The target was a DUF1330 domain-containing protein from Pseudomonadota: MSAYVIGHVTVRDQEAWAAYRARVPDTLAPWFGELLFRGHLAEVLAGDHPHRAVVALKFPTAREARGWHDSAAYQALLPLRDRAADVTLLRFDGDESSGAD

The starting binder was a nanobody: QVQLVETGGGSVQAGDSLTLSCAASERFSNINYMGWYRQVPGKEREPVAALLLADGFTNYADSVEGRFTISRDNAKNTMYLRMSSLKPEDTAVYYCAASLVGSPRPGEWYWGQGTQVTVSS

Computed backbone of the complex, before any changes:
Amino acid sequence: MSAYVIGHVTVRDQEAWAAYRARVPDTLAPWFGELLFRGHLAEVLAGDHPHRAVVALKFPTAREARGWHDSAAYQALLPLRDRAADVTLLRFDGDESSGAD
Amino acid sequence: QVQLVETGGGSVQAGDSLTLSCAASERFSNINYMGWYRQVPGKEREPVAALLLADGFTNYADSVEGRFTISRDNAKNTMYLRMSSLKPEDTAVYYCAASLVGSPRPGEWYWGQGTQVTVSS
Repeated sequence: MSAYVIGHVTVRDQEAWAAYRARVPDTLAPWFGELLFRGHLAEVLAGDHPHRAVVALKFPTAREARGWHDSAAYQALLPLRDRAADVTLLRFDGDESSGAD
Repeated sequence: QVQLVETGGGSVQAGDSLTLSCAASERFSNINYMGWYRQVPGKEREPVAALLLADGFTNYADSVEGRFTISRDNAKNTMYLRMSSLKPEDTAVYYCAASLVGSPRPGEWYWGQGTQVTVSS
């Protein structure tokens, strides 16, 4: 069952954010993570949302998503990430059909 | 630029073992990541196994965990995939992939030409 990591981001330091973004891809590969998309908030269609940017990652399973987040390589980037931006990072499990064997 | 050459594919029976090799044209000290992927015609390429060369970390897809083992020979710049207890669903073209130390762009990897593995029931 696929897992997704969604980051809602408000950038505070563009240079630090660029440096962080450049390092993240190498942390993903051992965990089979892939970038699905990045974007900027164009319009709030319903509800309230405090962030203006989004990143979406996909992992084959929740185990790999959690392993990535807890990995030494990714955790080493947290001081840079925290200086660069306010981030809410959420993991979602995919809604896959039962018996997808 | 890194050139990758897979060898060791072939046709085997269910339950057999097979070892794939991936020879790299670059020293392993210059390689950050190597991995095995497989592709069945008409489907997307899927990850099988990962090796992070700096610290020896390995990861396996759930479908092969406990049956496949990744290893390496640093002197030969070669990564291996030992596949045991093979099943018909392991039939695919197997590719190796690598990224270099200091390559920051996502998806800028080097790929081999692939080697066919066929498992008969």

We will number residues sequentially along each chain, not by an antibody scheme. All the structures and binding effects here came from computation, not experiment.

The site centred on a target loop carrying P30, W31 and F32, whose rings offered a largely nonpolar surface. The helix just before it supplied A22, P25, D26 and A29, and another helix brought the charged R63 and E64.

From the nanobody's CDR2, A50, L52 and F57 gathered around target P30, with A50 also touching F32 and F57 reaching W31. Binder N59 lay against target F32 and hydrogen-bonded to R63 and the P30 backbone. Y33 in CDR1 covered target A29 and P30, while P106 and W109 in CDR3 met P25 and A29, respectively. The framework joined in too: its P47 touched target F32, and its Y60 backbone and D62 side chain held target R63.

## Trial 1: L52A and E108Y

We begin with L52A in CDR2 and E108Y in CDR3, a pair that was predicted to make the nanobody bind more tightly. The leucine had rested on target P30 and the alanine did not, while position 108 had no lasting contact in either form.

The gains came elsewhere. The backbone of binder G107 hydrogen-bonded to target D26, binder Y33 also reached D26, and binder N59 met target E64, although binder P106 left P25. A smaller residue at 52 may have let the loops settle differently, but we cannot separate the two mutations. Both were carried into the working design, our best so far.

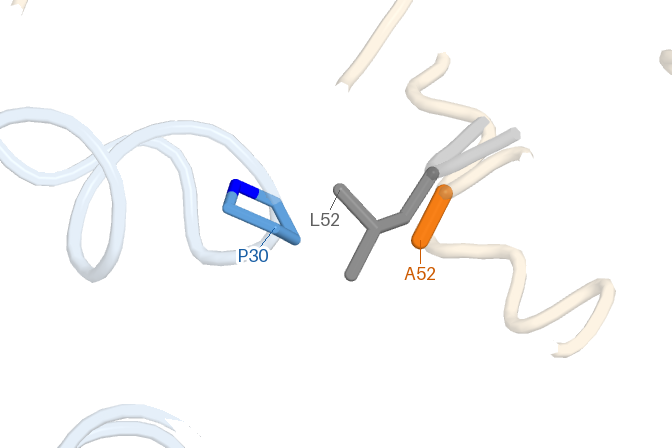
Binder mutation L52A beside target P30, with the old side chain in gray, the new one in orange and the target in blue. These views use one predicted model apiece and draw its polar contacts as dashes; the text follows the consensus of the predictions, so the two can differ.

## Trial 2: N32D, Y33S and F57W

With N32D and Y33S in CDR1 and F57W in CDR2, predicted binding was much weaker. No reliable bound structure emerged, so we have only the old contacts to reason from. Serine removed a ring that had covered target D26, A29 and P30, aspartate put a negative charge near D26, and tryptophan needed more room against P30 and W31. Any of these could have hurt.

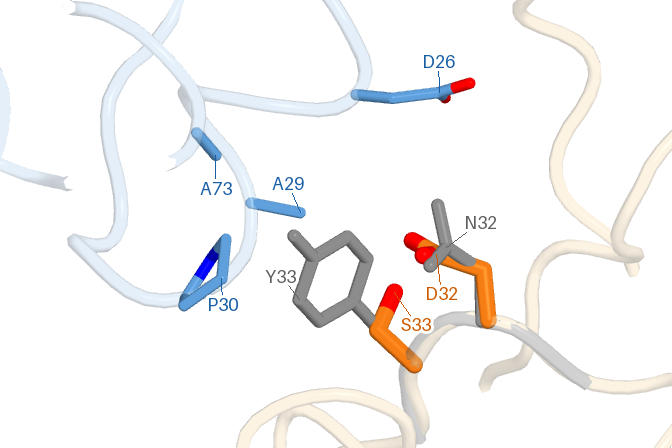
Y33S and N32D, overlaid on the earlier pose, with target D26, A29, P30 and A73.

## Trial 3: F57Y and G107H

Next came F57Y with G107H, and this variant was predicted to bind far more weakly. It could not be placed on the target with confidence. Glycine permits backbone shapes that other residues resist, so histidine at 107 may have disturbed the backbone bond to target D26. Equally, the added hydroxyl at 57 may have fitted poorly beside target P30 and W31.

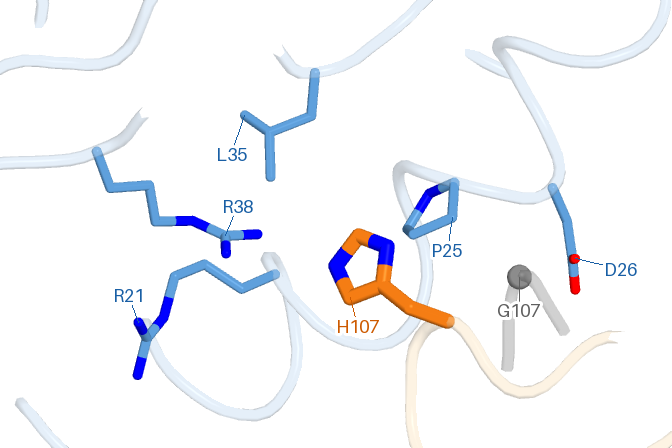
G107H with target R21, P25, D26, L35 and R38.

## Trial 4: F28L and V101A

F28L in CDR1 and V101A in CDR3 left predicted binding about the same. Neither position touched the target consistently, before or after, which probably explains why smaller side chains were tolerated. The working design stayed as it was.

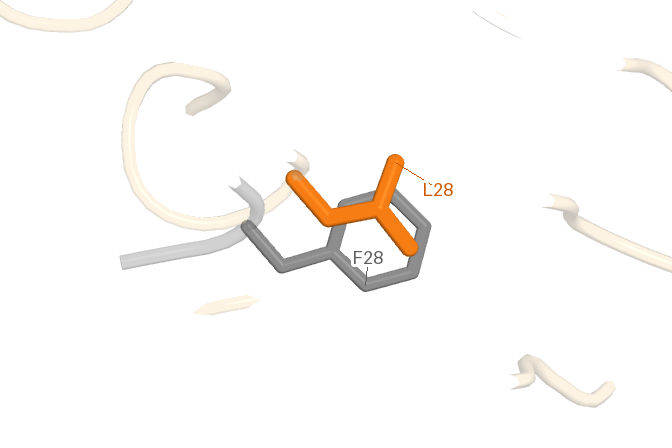
F28L, with no target residue close enough to draw.

## Trial 5: F28L, N30R and V101A

The same two mutations were then joined by N30R in CDR1, with little change in predicted binding against the working design. The arginine found no steady partner, nor did the other two residues. Binder N59 stopped resting on target E64, at no evident cost. This variant was not kept.

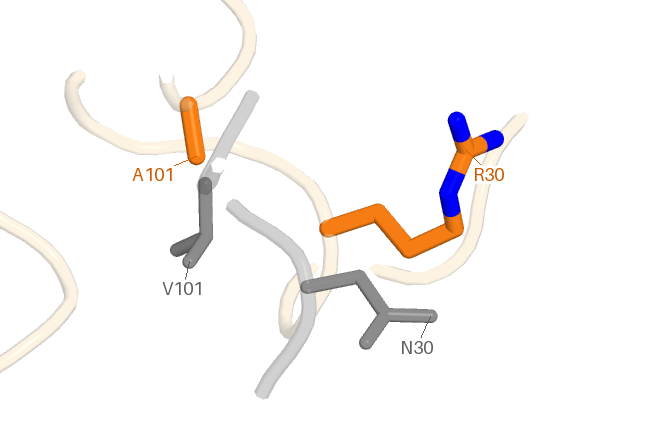
V101A and N30R, with no target residue near enough to show.

## Trial 6: F28L, V101A and W109F

When F28L and V101A came with W109F in CDR3, the nanobody was predicted to bind much more tightly. Here we can assign credit: the first two had made no appreciable difference in trial 4, which points to W109F, at least in this background.

Phenylalanine sat on target A29, as tryptophan had. Around it, binder A52 now reached target P30 and binder P106 returned to P25, while binder Y33 and N59 gave up their packing against D26 and E64, respectively. A plausible reading is that the smaller ring still covered the alanine while letting its neighbours seat better. All three mutations entered the working design.

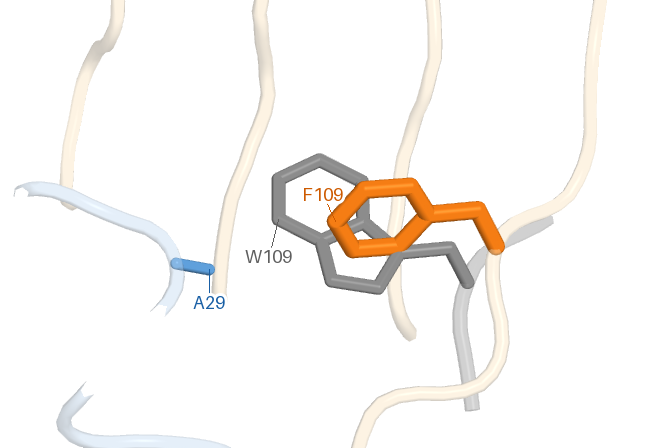
W109F beside target A29.

## Trial 7: A50T and F57I

Two CDR2 mutations, A50T and F57I, greatly weakened predicted binding and left no dependable pose. Alanine had fitted against target P30 and F32, and phenylalanine against P30 and W31. Both replacements branch close to the backbone, so threonine may have crowded a tight space, and isoleucine may have been a poor substitute for a flat ring.

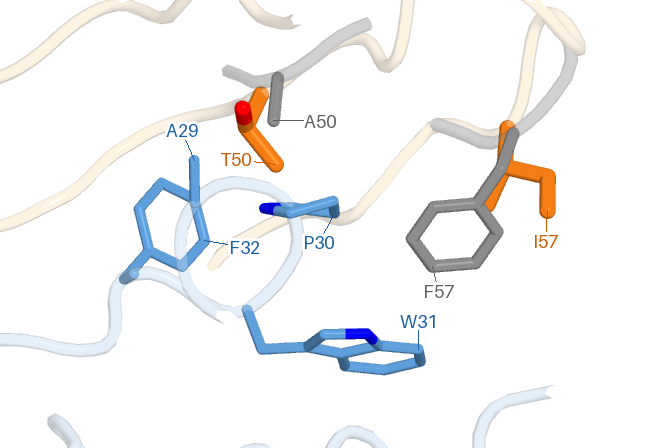
A50T and F57I with target A29, P30, W31 and F32.

## Trial 8: N32Y and A52E

The variant carrying N32Y and A52E was predicted to bind more weakly. Yet its contacts looked richer: where asparagine had only grazed target D26, tyrosine lay against it and hydrogen-bonded to its backbone. Glutamate at 52 kept the contact with target P30. Perhaps the cost was moving a charge out of water and against proline, which cannot compensate for it, but neither mutation was tried alone.

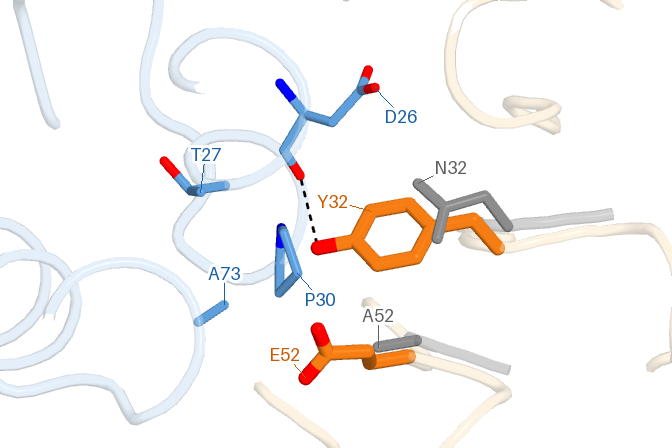
N32Y and A52E with target D26, T27, P30 and A73.

## Trial 9: F57L and F109H

Replacing two phenylalanines, through F57L and F109H, gave weaker predicted binding. Leucine held on to target W31 but lost P30, and histidine did not keep the contact with A29. Binder A52 and P106 also came away from target P30 and A22, respectively. Binder Y33 gained packing and a backbone hydrogen bond at target D26, and binder N59 reached W31, but these apparently did not repay the lost nonpolar contact.

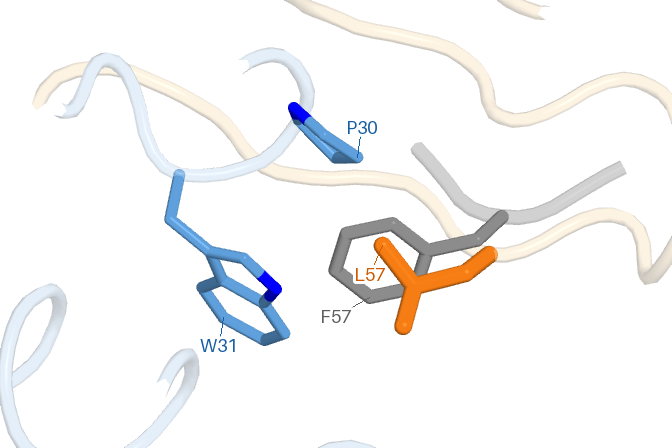
F57L beside target P30 and W31.

## Trial 10: N32I and F57Y

With N32I and F57Y, the nanobody was predicted to bind much more weakly. Isoleucine settled against target D26, while tyrosine kept W31 and lost P30. Further along, target R63 lost its hydrogen bonds to binder N59 and the Y60 backbone, and binder D62 came close to the similarly charged target E64. This suggests a shift along the whole CDR2 edge, though we cannot say which mutation caused it.

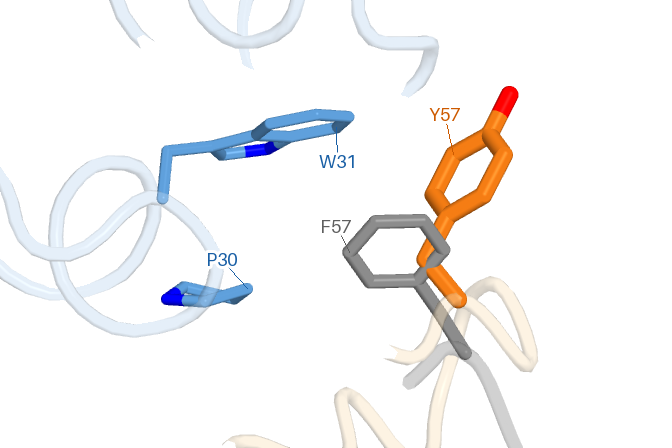
F57Y beside target P30 and W31.

## Trial 11: Y33K, P106F and F109W

This trial combined Y33K, P106F and the reversal F109W, and predicted affinity fell sharply. There was no trustworthy pose to inspect. The reversal undid the likely source of the gain in trial 6. In addition, lysine brought a charge to the position covering target A29 and P30, and phenylalanine replaced a compact proline against A22 and P25, so the damage may have been shared.

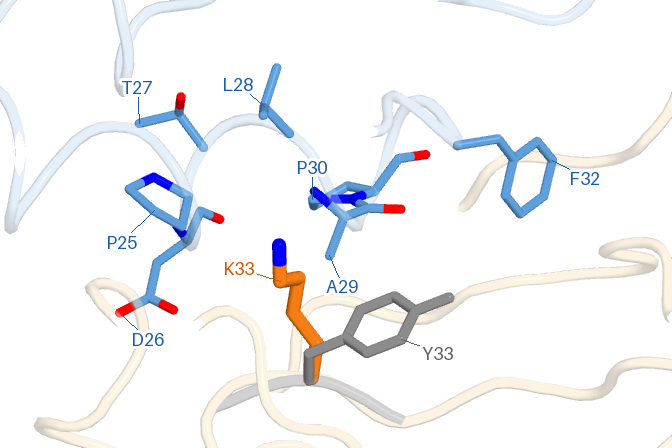
Y33K, overlaid on the earlier pose, with target P25, D26, T27, L28, A29, P30 and F32.

## Trial 12: G56D and P104K

G56D in CDR2 and P104K in CDR3 made essentially no difference to predicted binding. Both positions lacked stable target contacts before and after, so the new charges presumably stayed in water. The working design was unchanged.

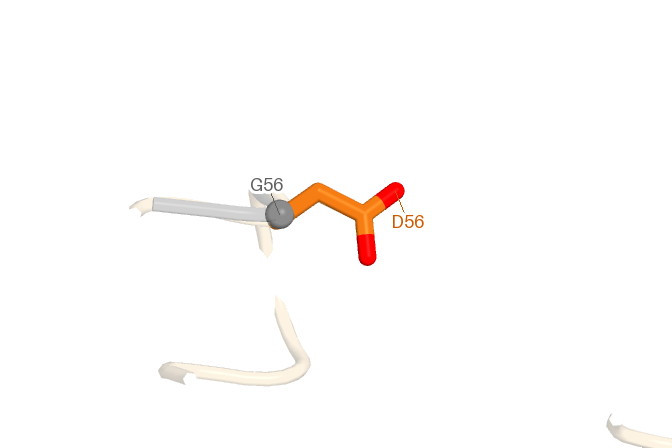
G56D, with no target residue within drawing range.

## Trial 13: N59L and P106L

Two leucines, N59L and P106L, produced a variant predicted to bind far more weakly, and its placement was uncertain. In the working design, N59 lay on target F32 and hydrogen-bonded to R63, E64 and the P30 backbone. A leucine side chain can make no such bonds, which offers one explanation. Losing the proline against target A22 and P25 may also have mattered.

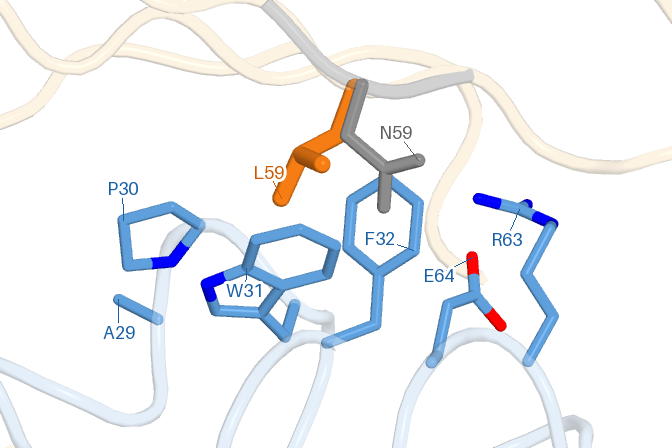
N59L, overlaid on the earlier pose, with target A29, P30, W31, F32, R63 and E64.

## Trial 14: N59H and P106V

At the same positions, N59H and P106V gave a nanobody predicted to bind about as tightly as the working design. Histidine lay against target W31, F32 and E64 and kept a hydrogen bond to E64. Valine touched target P25, L28, E34 and L35. Meanwhile, binder N32 gained a hydrogen bond to target D26, and binder D62 approached the like charge of E64.

So neither original residue was indispensable, perhaps because new contacts replaced the old. With no net gain, the pair was not adopted.

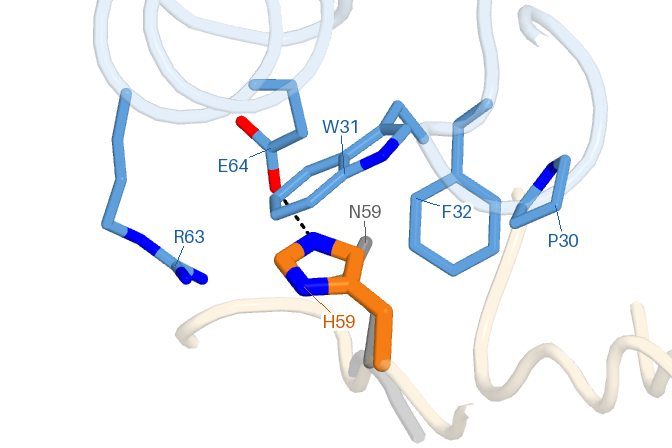
N59H with target P30, W31, F32, R63 and E64.

## Trial 15: Y33F and N59T

Y33F together with N59T made predicted binding much weaker, and no convincing complex was found. Phenylalanine retained the ring that had covered target A29 and P30 but dropped the hydroxyl. Threonine, though polar, may have been too short to reach asparagine's partners. The old contacts do not tell us which change mattered more.

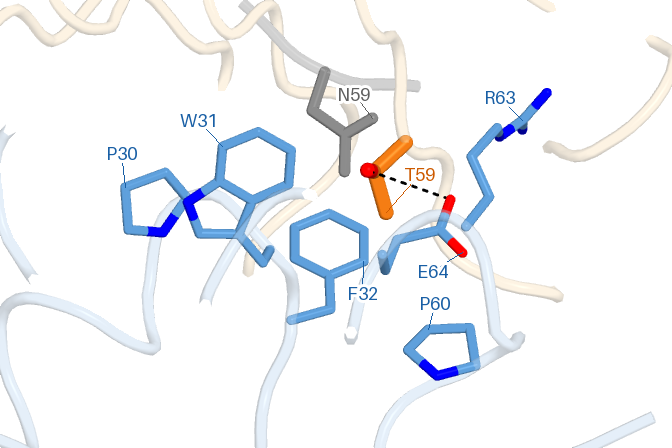
N59T with target P30, W31, F32, P60, R63 and E64.

## Trial 16: Y33E, A50P and F57L

The triple mutant Y33E, A50P and F57L was predicted to bind much more weakly, and it had no well-defined pose. All three original residues had touched target P30. Glutamate put a charge by that nonpolar patch, proline may have distorted the binder's strand, and leucine had already failed to reach P30 in trial 9.

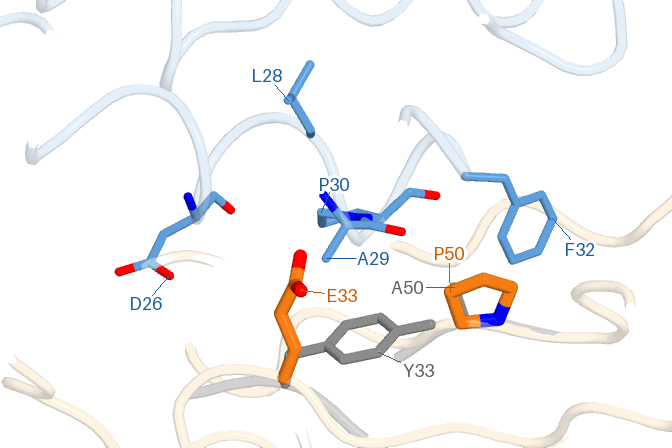
Y33E and A50P, overlaid on the earlier pose, with target D26, L28, A29, P30 and F32.

## Trial 17: F57L and F109N

Pairing F57L with F109N weakened predicted binding. As in trial 9, leucine kept target W31 without P30, the polar residue at 109 left A29, and binder A52 and P106 lost P30 and A22, respectively. Binder Y108 gained a hydrogen bond to the target A29 backbone, and binder Y33 and N59 picked up packing on D26 and E64. Again, these seemed a poor exchange for the two rings.

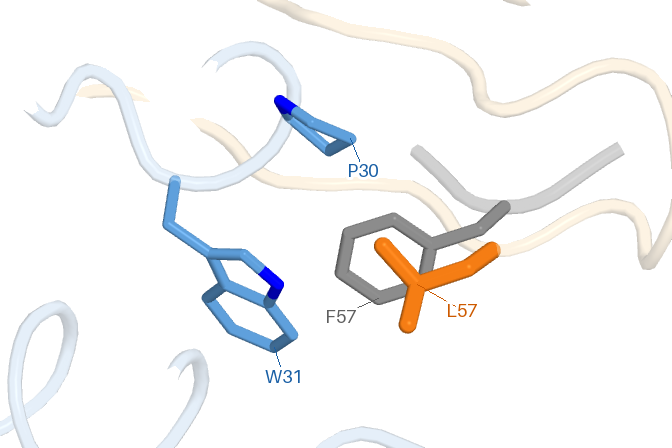
F57L with target P30 and W31.

## What the target wanted

The best design was the one from trial 6, carrying F28L, L52A, V101A, E108Y and W109F. It was predicted to bind much more tightly than the start, with a confidently modelled interface.

Its sequence was: QVQLVETGGGSVQAGDSLTLSCAASERLSNINYMGWYRQVPGKEREPVAALALADGFTNYADSVEGRFTISRDNAKNTMYLRMSSLKPEDTAVYYCAASLAGSPRPGYFYWGQGTQVTVSS

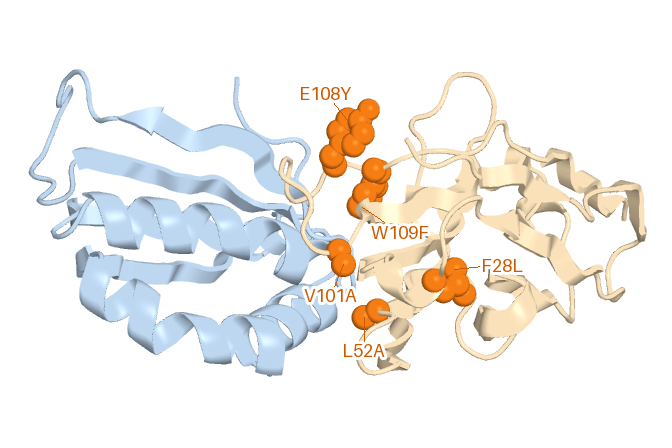
The whole final complex, with the target in pale blue, the binder in pale orange and side chains that differ from the start as orange spheres.

The predictions favored a closely fitted, mostly nonpolar cover over target A29, P30, W31 and F32. On the binder, that meant rings at Y33 and F57, small alanines at 50 and 52, and, most clearly, phenylalanine over tryptophan at 109. Around this core, they favored a residue at 59 able to reach hydrogen-bond partners, either asparagine or, alongside V106, histidine. The best design also kept binder Y60 and D62 on target R63, binder P106 on A22 and P25, and the binder G107 backbone on D26.

The predictions argued against charges at binder positions facing target P30, polar residues at 109, and leucine or threonine at 59. Every variant that replaced Y33, A50 or F57 fared worse, although these mutations always came in company, so the individual warnings remain inferences. Binder positions 28, 30, 56, 101 and 104 tolerated the changes tried, but those changes alone brought no predicted gain.